# A nanobody against a DUF86 domain-containing protein

A lone tryptophan stood out among the mostly helical residues of a site on a DUF86 domain-containing protein from Pseudorhizobium, the target of this nanobody design. All structures and binding outcomes described here came from computational prediction, not from experiment.

Target sequence, possibly one domain of the protein: MNDRLQLYLEQMEKAAREACEFTHGRDYEAFINDTRTQKAVGMTLIILGEGVTRLERDYPAVVRDHPEIEWQQIIGMRDRAARGYLTLDMNIIWETVQSSIPDLLDRLQTLRHWRRQGE

Starting nanobody: EVQLVESGGGLVQAGDSLRLSCTASGRTISTKAVAWFRQAPGKEREFVSVIHNSHGSTDYADSVRGRFSISADSAKNTVYLQMNSLKPEDTAVYYCAVSGPFRTGPRNSEERYGHWGQGTQVTVSS

Computed backbone of the complex, before any changes:
């Protein structure tokens, strides 16, 4: 089994889980008024996007074989955050954490299980 | 896979009201942004309104602010556009669109939205 591939996927999953953990128990109004949490979430999304960039570089077949994950959009999100955090729309970041991240976590778990079993 | 079906379009007189509906199937829209865009003949498609279902905030293009109202019924997986005080310049095909995963572009940009309905015609005669 490819331990490096599993490590990359685990690191991406960890970053995604941290975004959920940092917003757990908060509503939108708490989030939009909490600059520290906004920055912490922003960093987890940058780390996630960097993980996708590494995965695409080192395991392009995995990226190609799993188009159900929006890999290029995740990279684009990181690029927006890295170019200018202050230009991020926190309404959209909130939605990403509430909708896109949970879906990604489910897909990453399935992908890791499948790849661990040799497929 | 999400599918979006618009309804409620038609021919009306200036000053009338119409209510458009956008019903999603296949996936819930309860945490996604849903927007209306419109395209008049010979013009580029333009942003009309958005509701951010993850928390309920809304936004509108300046040309419709105060006349149009967007709302959602998450139990019915449906978003509505109430269009009041309609004008001939509101004549267009109206499209609903739902935000795609990790699409973090501007809320009024088409690139934000990953799935689009087929459109419903609204015609406002003078």
């Amino acid at each position: 089994m490819n331990d490096r591939l599993q490590l990359y996927l685990e690191q991406m999953e960890k970053a995604a889980r941290e975004a959920c953990e940092f917003t757990h128990g908060r509503d939108y109004e708490a989030f939009i008024n909490d600059t520290r949490t906004q920055k912490a979430v922003g960093m987890t999304l940058i780390i996630l996007g960097e993980g996708v960039t590494r995965l695409e570089r080192d395991y392009p077949a995995v990226v190609r074989d799993h188009p159900e994950i929006e890999w290029q959009q995740i990279i684009g999100m990181r690029d927006r955050a890295a170019r200018g955090y202050l230009t991020l729309d926190m309404n959209i970041i909130w939605e990403t954490v509430q909708s896109s991240i949970p879906d990604l976590l489910d897909r990453l778990q399935t992908l890791r299980h499948w790849r661990r079993q040799g497929e | 896979e999400v599918q979006l079906v618009e309804s409620g379009g038609g021919l009306v007189q200036a000053g009338d009201s119409l209510r458009l509906s956008c019903t999603a199937s296949g996936r819930t829209i309860s945490t996604k942004a849903v927007a209306w865009f419109r395209q008049a003949p010979g013009k580029e498609r333009e942003f009309v309104s958005v509701i951010h279902n993850s928390h309920g905030s809304t936004d509108y293009a300046d040309s419709v602010r105060g006349r149009f109202s967007i709302s959602a019924d998450s139990a019915k997986n449906t978003v509505y556009l109430q269009m009041n005080s309609l004008k001939p310049e509101d004549t267009a095909v109206y499209y609903c669109a739902v935000s795609g995963p990790f699409r973090t572009g501007p809320r009024n940009s088409e690139e934000r939205y990953g799935h689009w309905g087929q459109g419903t015609q609204v015609t406002v005669s003078s």

Residues are numbered sequentially along each chain, without an antibody numbering scheme. At the start, the binder's His55 in CDR2 touched that tryptophan, the target's Trp94, while CDR1 and CDR3 supplied the other main contacts. Each variant was built on, and compared with, the best design so far, called the incumbent. Edits always refer to the binder.

## Pro101Leu

Pro101 in CDR3 rested against the target's Glu70. Replacing it with leucine was predicted to improve binding, and the edit was kept. Leu101 lay against the target's Ser100 and Asp103, suggesting that its longer side chain covered helical surface that proline could not reach.

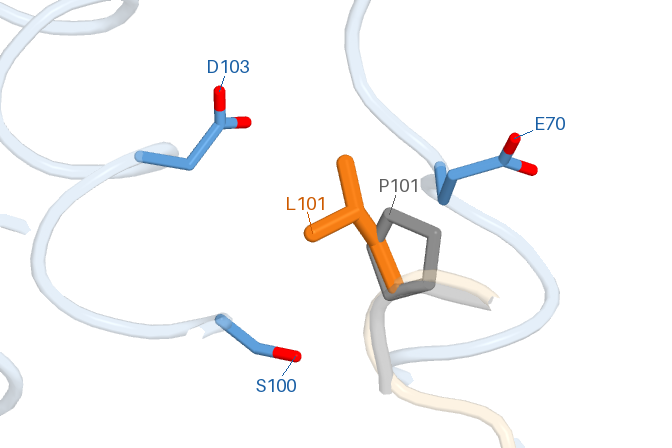
Pro101Leu near the target's Glu70, Ser100 and Asp103, with the old side chain gray, the new one orange and target residues blue. Dashes in these pictures mark polar contacts in a single prediction; the text follows the consensus of the predictions, so the two can differ.

## His52Phe and Arg112Phe

His52 in CDR2 touched the target's Asn91, while Arg112 in CDR3 contacted Ile92 and formed a salt bridge with Glu95. The double variant was predicted to bind far worse and was discarded. The phenylalanines still met Asn91 and Ile92, but the salt bridge was gone. Lost charge pairing or poorly fitting rings could have been responsible.

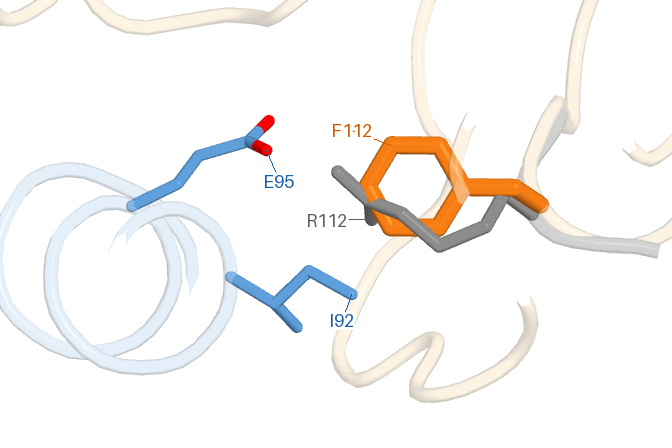
Arg112Phe beside the target's Ile92 and Glu95.

## Arg107Tyr

The binder's Arg107, in CDR3, formed a salt bridge with the target's Asp89. Tyrosine here was predicted to strengthen binding and joined Leu101 in the incumbent. It lay against the target's Asn91 and Ile92 and hydrogen-bonded to Glu95 and the Asn91 backbone. A ring combining surface coverage with hydrogen bonding probably offered more than the ion pair had.

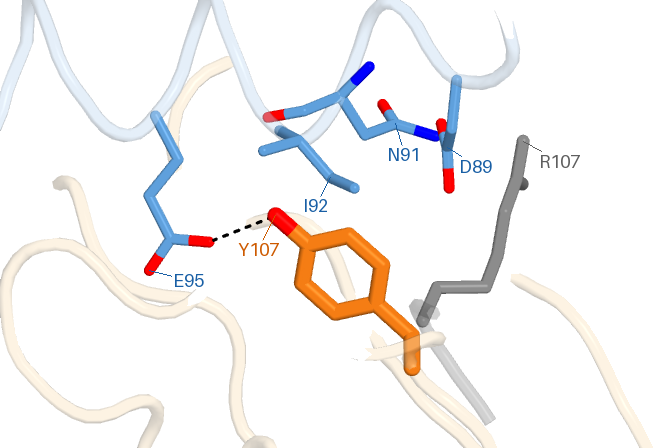
Arg107Tyr with the target's Asp89, Asn91, Ile92 and Glu95.

## Arg103Ile

Arg103 in CDR3 leaned on the target's Gln73. The isoleucine variant was less likely to bind, by the model, so arginine stayed. Ile103 only grazed the target's Gln73, Met77 and Ile92; a shorter, branched side chain may have lacked the necessary reach.

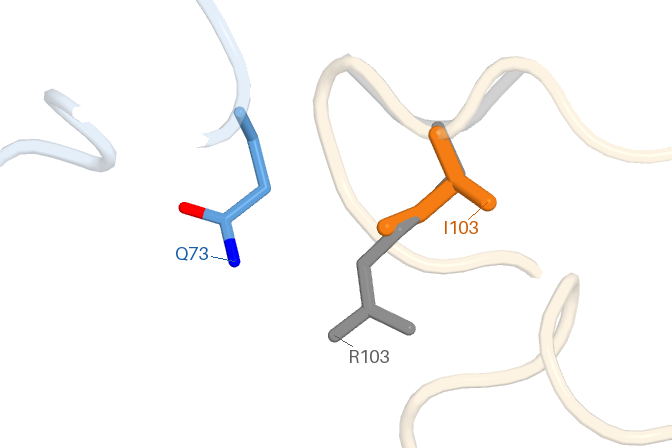
Arg103Ile next to the target's Gln73.

## Leu101His and Tyr107Arg

In the incumbent, Leu101 touched the target's Glu70, Ser100 and Asp103, and Tyr107 engaged Asn91, Ile92 and Glu95. Together, these edits were predicted to diminish binding, and neither was kept. His101 made hydrogen bonds with all of leucine's partners, but the restored arginine found no lasting contact. Losing tyrosine plausibly contributed, although histidine's own effect remained unknown.

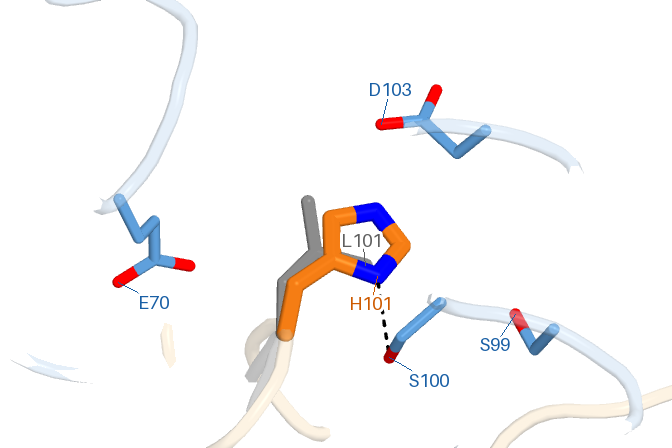
Leu101His among the target's Glu70, Ser99, Ser100 and Asp103.

## His55Met

His55 sat against the target's Tyr28 and hydrogen-bonded to Asn91. Methionine was predicted to impair binding severely and was rejected. It touched the target's Tyr28, Asn91 and Trp94, but the hydrogen bond vanished, as did the one from the binder's Tyr107 to the Asn91 backbone. Nonpolar contact apparently could not replace these polar links.

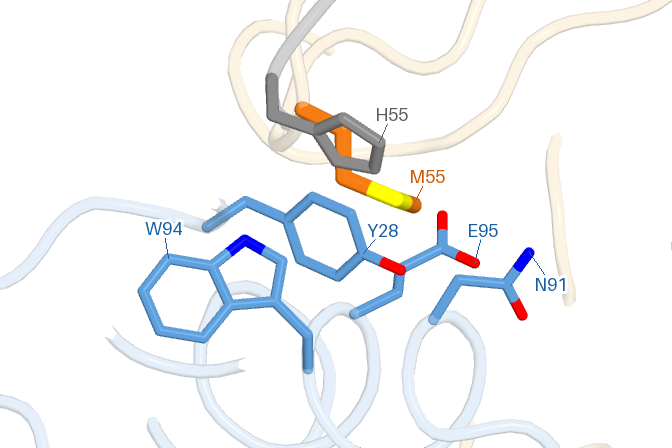
His55Met near the target's Tyr28, Asn91, Trp94 and Glu95.

## His52Asn

This edit replaced the histidine ring touching the target's Asn91 with a smaller amide. The variant was predicted to bind worse, and His52 remained. Asn52 gained a hydrogen bond to the Asn91 backbone, while the binder's Phe102 lost contact with the target's Met77. The ring's bulk may have helped seat the nanobody more than the new bond did.

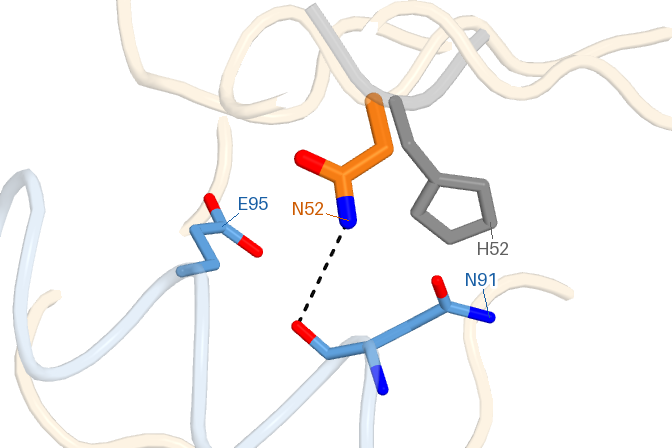
His52Asn with the target's Asn91 and Glu95.

## Arg112Met

Arg112 paired with the target's Glu95. Substituting methionine left predicted binding about the same, so the incumbent stood. Met112 merely brushed the target's Ile92. The salt bridge thus seemed dispensable, making its loss an unlikely sole explanation for the earlier result with Phe52 and Phe112.

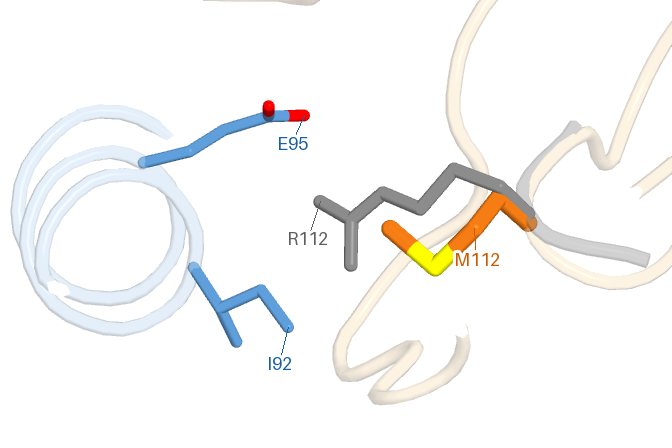
Arg112Met beside the target's Ile92 and Glu95.

## Lys32Asn and Phe102Thr

Lys32 in CDR1 hydrogen-bonded to the target's Ser99. Phe102 in CDR3 nestled among the target's Leu48, Gln73, Ile74, Met77, Thr96, Ser100, Ile101 and Leu104, its backbone bonding to Ser100. With both replaced, the nanobody was far less likely to bind, by the model, and the variant was dropped. No reliable pose emerged. Threonine probably could not fill this largely hydrophobic pocket, though Asn32 may also have contributed.

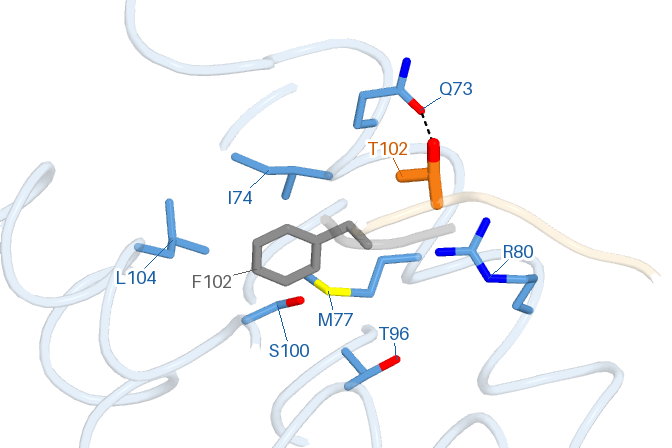
Phe102Thr amid the target's Gln73, Ile74, Met77, Thr96, Ser100 and Leu104.

## His52Asp and Arg112Tyr

These edits altered the His52 contact with the target's Asn91 and the Arg112 salt bridge with Glu95. They were predicted to weaken binding greatly and were set aside. The model could not place the nanobody with confidence. A small, acidic residue at 52, a ring at 112, or both may have been unsuitable.

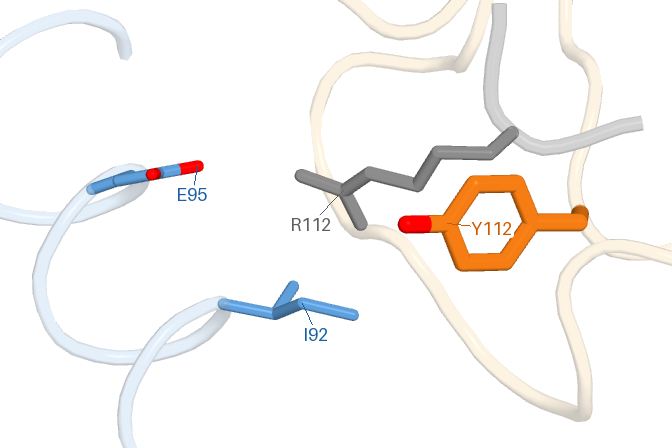
Arg112Tyr near the target's Ile92 and Glu95.

## His52Tyr and Gly105Ile

His52 touched the target's Asn91, whereas Gly105 in CDR3 only skimmed Ile92. The pair was predicted to boost binding, giving an incumbent with Tyr52, Leu101, Ile105 and Tyr107. Tyr52 preserved the Asn91 contact, and Ile105 reached the target's Arg80, whose long aliphatic stem can accommodate a hydrophobic neighbor. This variant alone could not apportion the gain.

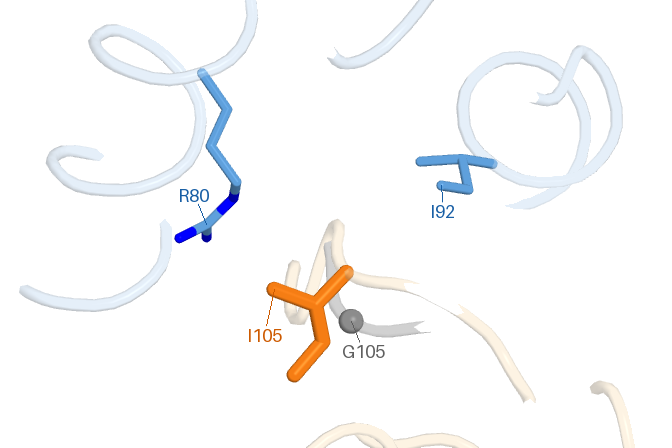
Gly105Ile with the target's Arg80 and Ile92.

## Lys32Tyr and Ser54Tyr

Lys32 hydrogen-bonded to the target's Ser99, and Ser54 in CDR2 touched Gln98. Installing both tyrosines was predicted to diminish binding sharply, so neither was retained. Tyr54 engaged the target's Asn91, Trp94 and Glu95, but Tyr32 touched Ser99 without a hydrogen bond. The binder's Thr31 and Thr104 also lost hydrogen bonds, to Ser99 and Arg80 respectively. The added bulk may have shifted the interface.

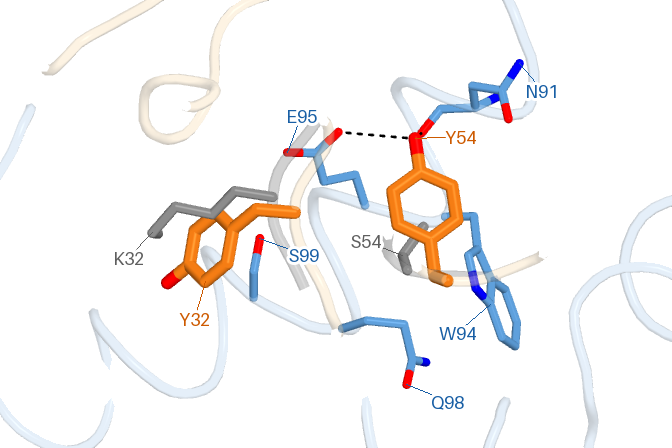
Ser54Tyr and Lys32Tyr with the target's Asn91, Trp94, Glu95, Gln98 and Ser99.

## Leu101Lys and Arg112Phe

Leu101 covered the target's Ser100 and Asp103, while Arg112 paired with Glu95. This variant was predicted to bind much worse and was abandoned. Lys101 formed a salt bridge with Asp103 but approached the target's positively charged Arg107, and Phe112 touched Ile92. Repulsion was one possible cause. A ring at 112 was another, having now accompanied large predicted losses with different partner edits.

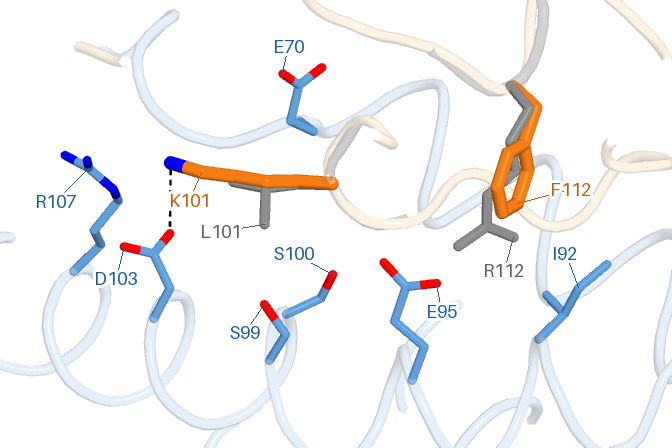
Leu101Lys and Arg112Phe near the target's Glu70, Ile92, Glu95, Ser100, Asp103 and Arg107.

## Pro106Leu

Pro106 in CDR3 made only glancing contact with the target's Ile92. Leucine was predicted to weaken binding drastically, and proline stayed. The variant had no dependable pose, which so faint a contact did not explain. Proline restricts backbone rotation and may have held CDR3 in shape.

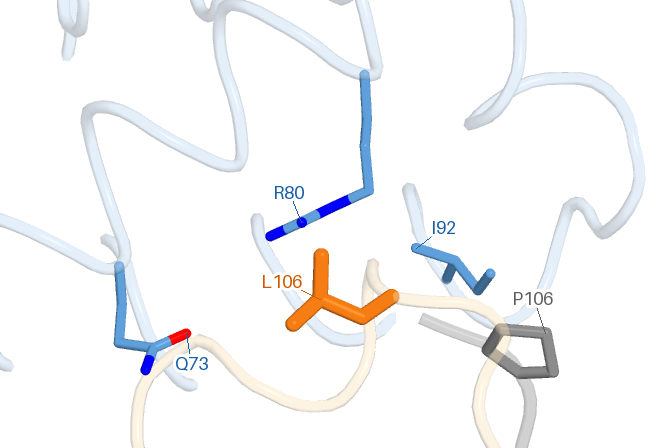
Pro106Leu, laid onto the incumbent's pose, with the target's Gln73, Arg80 and Ile92.

## Phe102Gly and Pro106Asn

Phe102 occupied the pocket around the target's Ile74, Met77 and Leu104, and Pro106 grazed Ile92. The double variant was far less likely to bind, by the model, and was discarded. Its placement was again uncertain. Emptying the pocket and loosening the loop were both plausible causes, and their effects could not be separated.

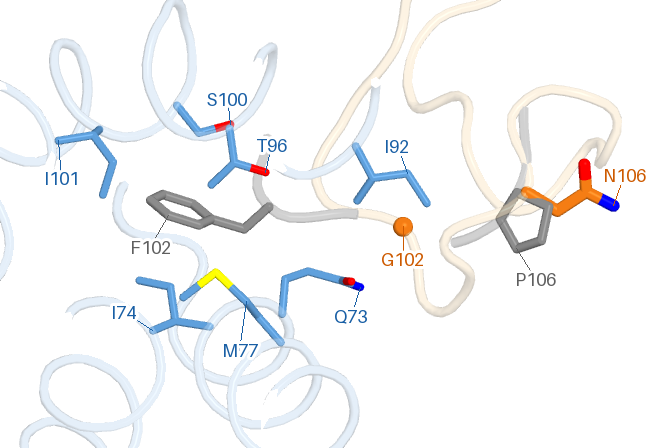
Phe102Gly and Pro106Asn, laid onto the incumbent's pose, with the target's Gln73, Ile74, Met77, Ile92, Thr96, Ser100 and Ile101.

## Arg103Ala

Alanine replaced the long side chain resting on the target's Gln73. The edit was predicted to impair binding greatly and was not adopted. No trustworthy pose remained. Since isoleucine had been less damaging, side-chain length seemed to matter, although a role for arginine's charge could not be excluded.

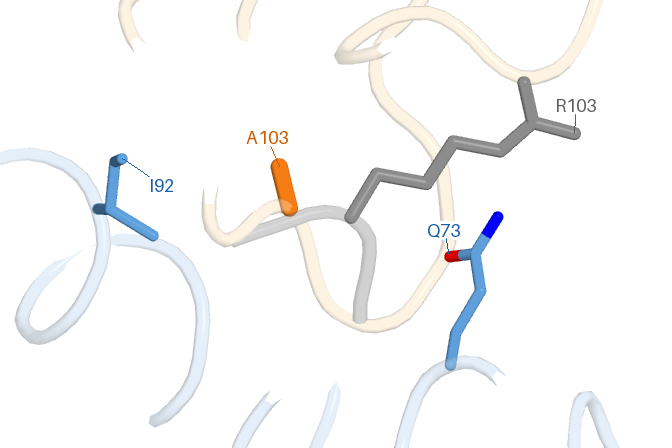
Arg103Ala beside the target's Gln73 and Ile92.

## Thr104Val

Thr104 in CDR3 touched the target's Met77, Leu86 and Ile92, and hydrogen-bonded to Arg80 through both side chain and backbone. Valine was predicted to weaken binding, leaving the incumbent unchanged. It kept Met77, Ile92 and the backbone bond but lost Leu86 and the side-chain bond. The binder's Tyr107 also lost its hydrogen bond to the target's Glu95. Because valine and threonine are similarly shaped, the missing hydroxyl was the likely cause.

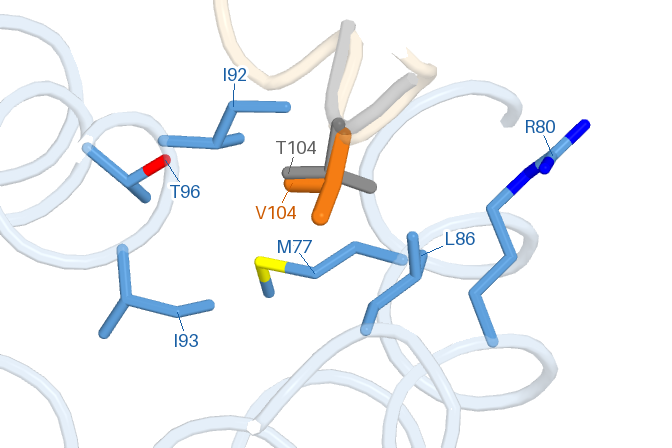
Thr104Val among the target's Met77, Arg80, Leu86, Ile92, Ile93 and Thr96.

## Ile105Gly

This edit removed the isoleucine lying against the target's Arg80 while retaining Tyr52. The variant was predicted to bind worse, so Ile105 stayed. Glycine scarcely reached the target's Ile92, and the binder's Thr104 lost contact with that residue. The reversal showed that Ile105 contributed in the model, probably by covering Arg80, while Tyr52's separate value remained unsettled.

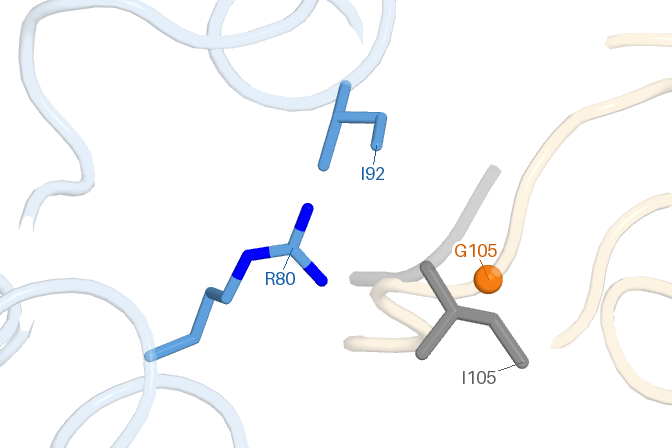
Ile105Gly with the target's Arg80 and Ile92.

## The final design

The best design carried His52Tyr, Pro101Leu, Gly105Ile and Arg107Tyr. It was predicted to bind far better than the starting nanobody, with a confidently modelled interface.

Final sequence: EVQLVESGGGLVQAGDSLRLSCTASGRTISTKAVAWFRQAPGKEREFVSVIYNSHGSTDYADSVRGRFSISADSAKNTVYLQMNSLKPEDTAVYYCAVSGLFRTIPYNSEERYGHWGQGTQVTVSS

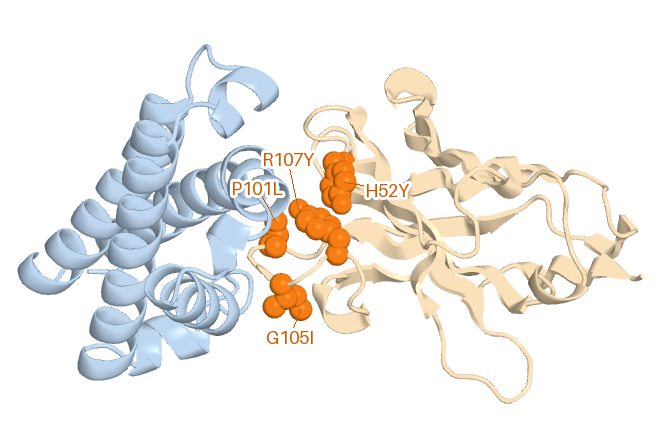
The final complex, with the target pale blue, the binder pale orange and side chains differing from the start shown as orange spheres.

## What this target wants from a binder

The predictions favored a large hydrophobic side chain, Phe102, in the pocket lined by the target's Ile74, Met77, Ile101 and Leu104, although that position was never edited alone. Around it, they favored leucine at 101 over the target's Ser100 and Asp103, a long arginine at 103 against Gln73, and isoleucine at 105 against Arg80. Proline was preferred at 106, probably for loop shape.

Polar groups appeared most useful when combined with close packing: Thr104 at the target's Arg80, His55 at Asn91, and Tyr107 at Asn91 and Glu95. A ring at 52 seemed preferable to a smaller polar group. Salt bridges counted for less, since the one at 107 was profitably replaced and the one at 112 was dispensable.

The predictions argued against shortening Arg103, replacing Pro106, or removing the hydrogen-bonding groups at 55 and 104. Evidence from paired edits alone also cautioned against shrinking Phe102, placing lysine at 101 near the target's Arg107, adding tyrosines at 32 and 54 together, or putting an aromatic ring at 112.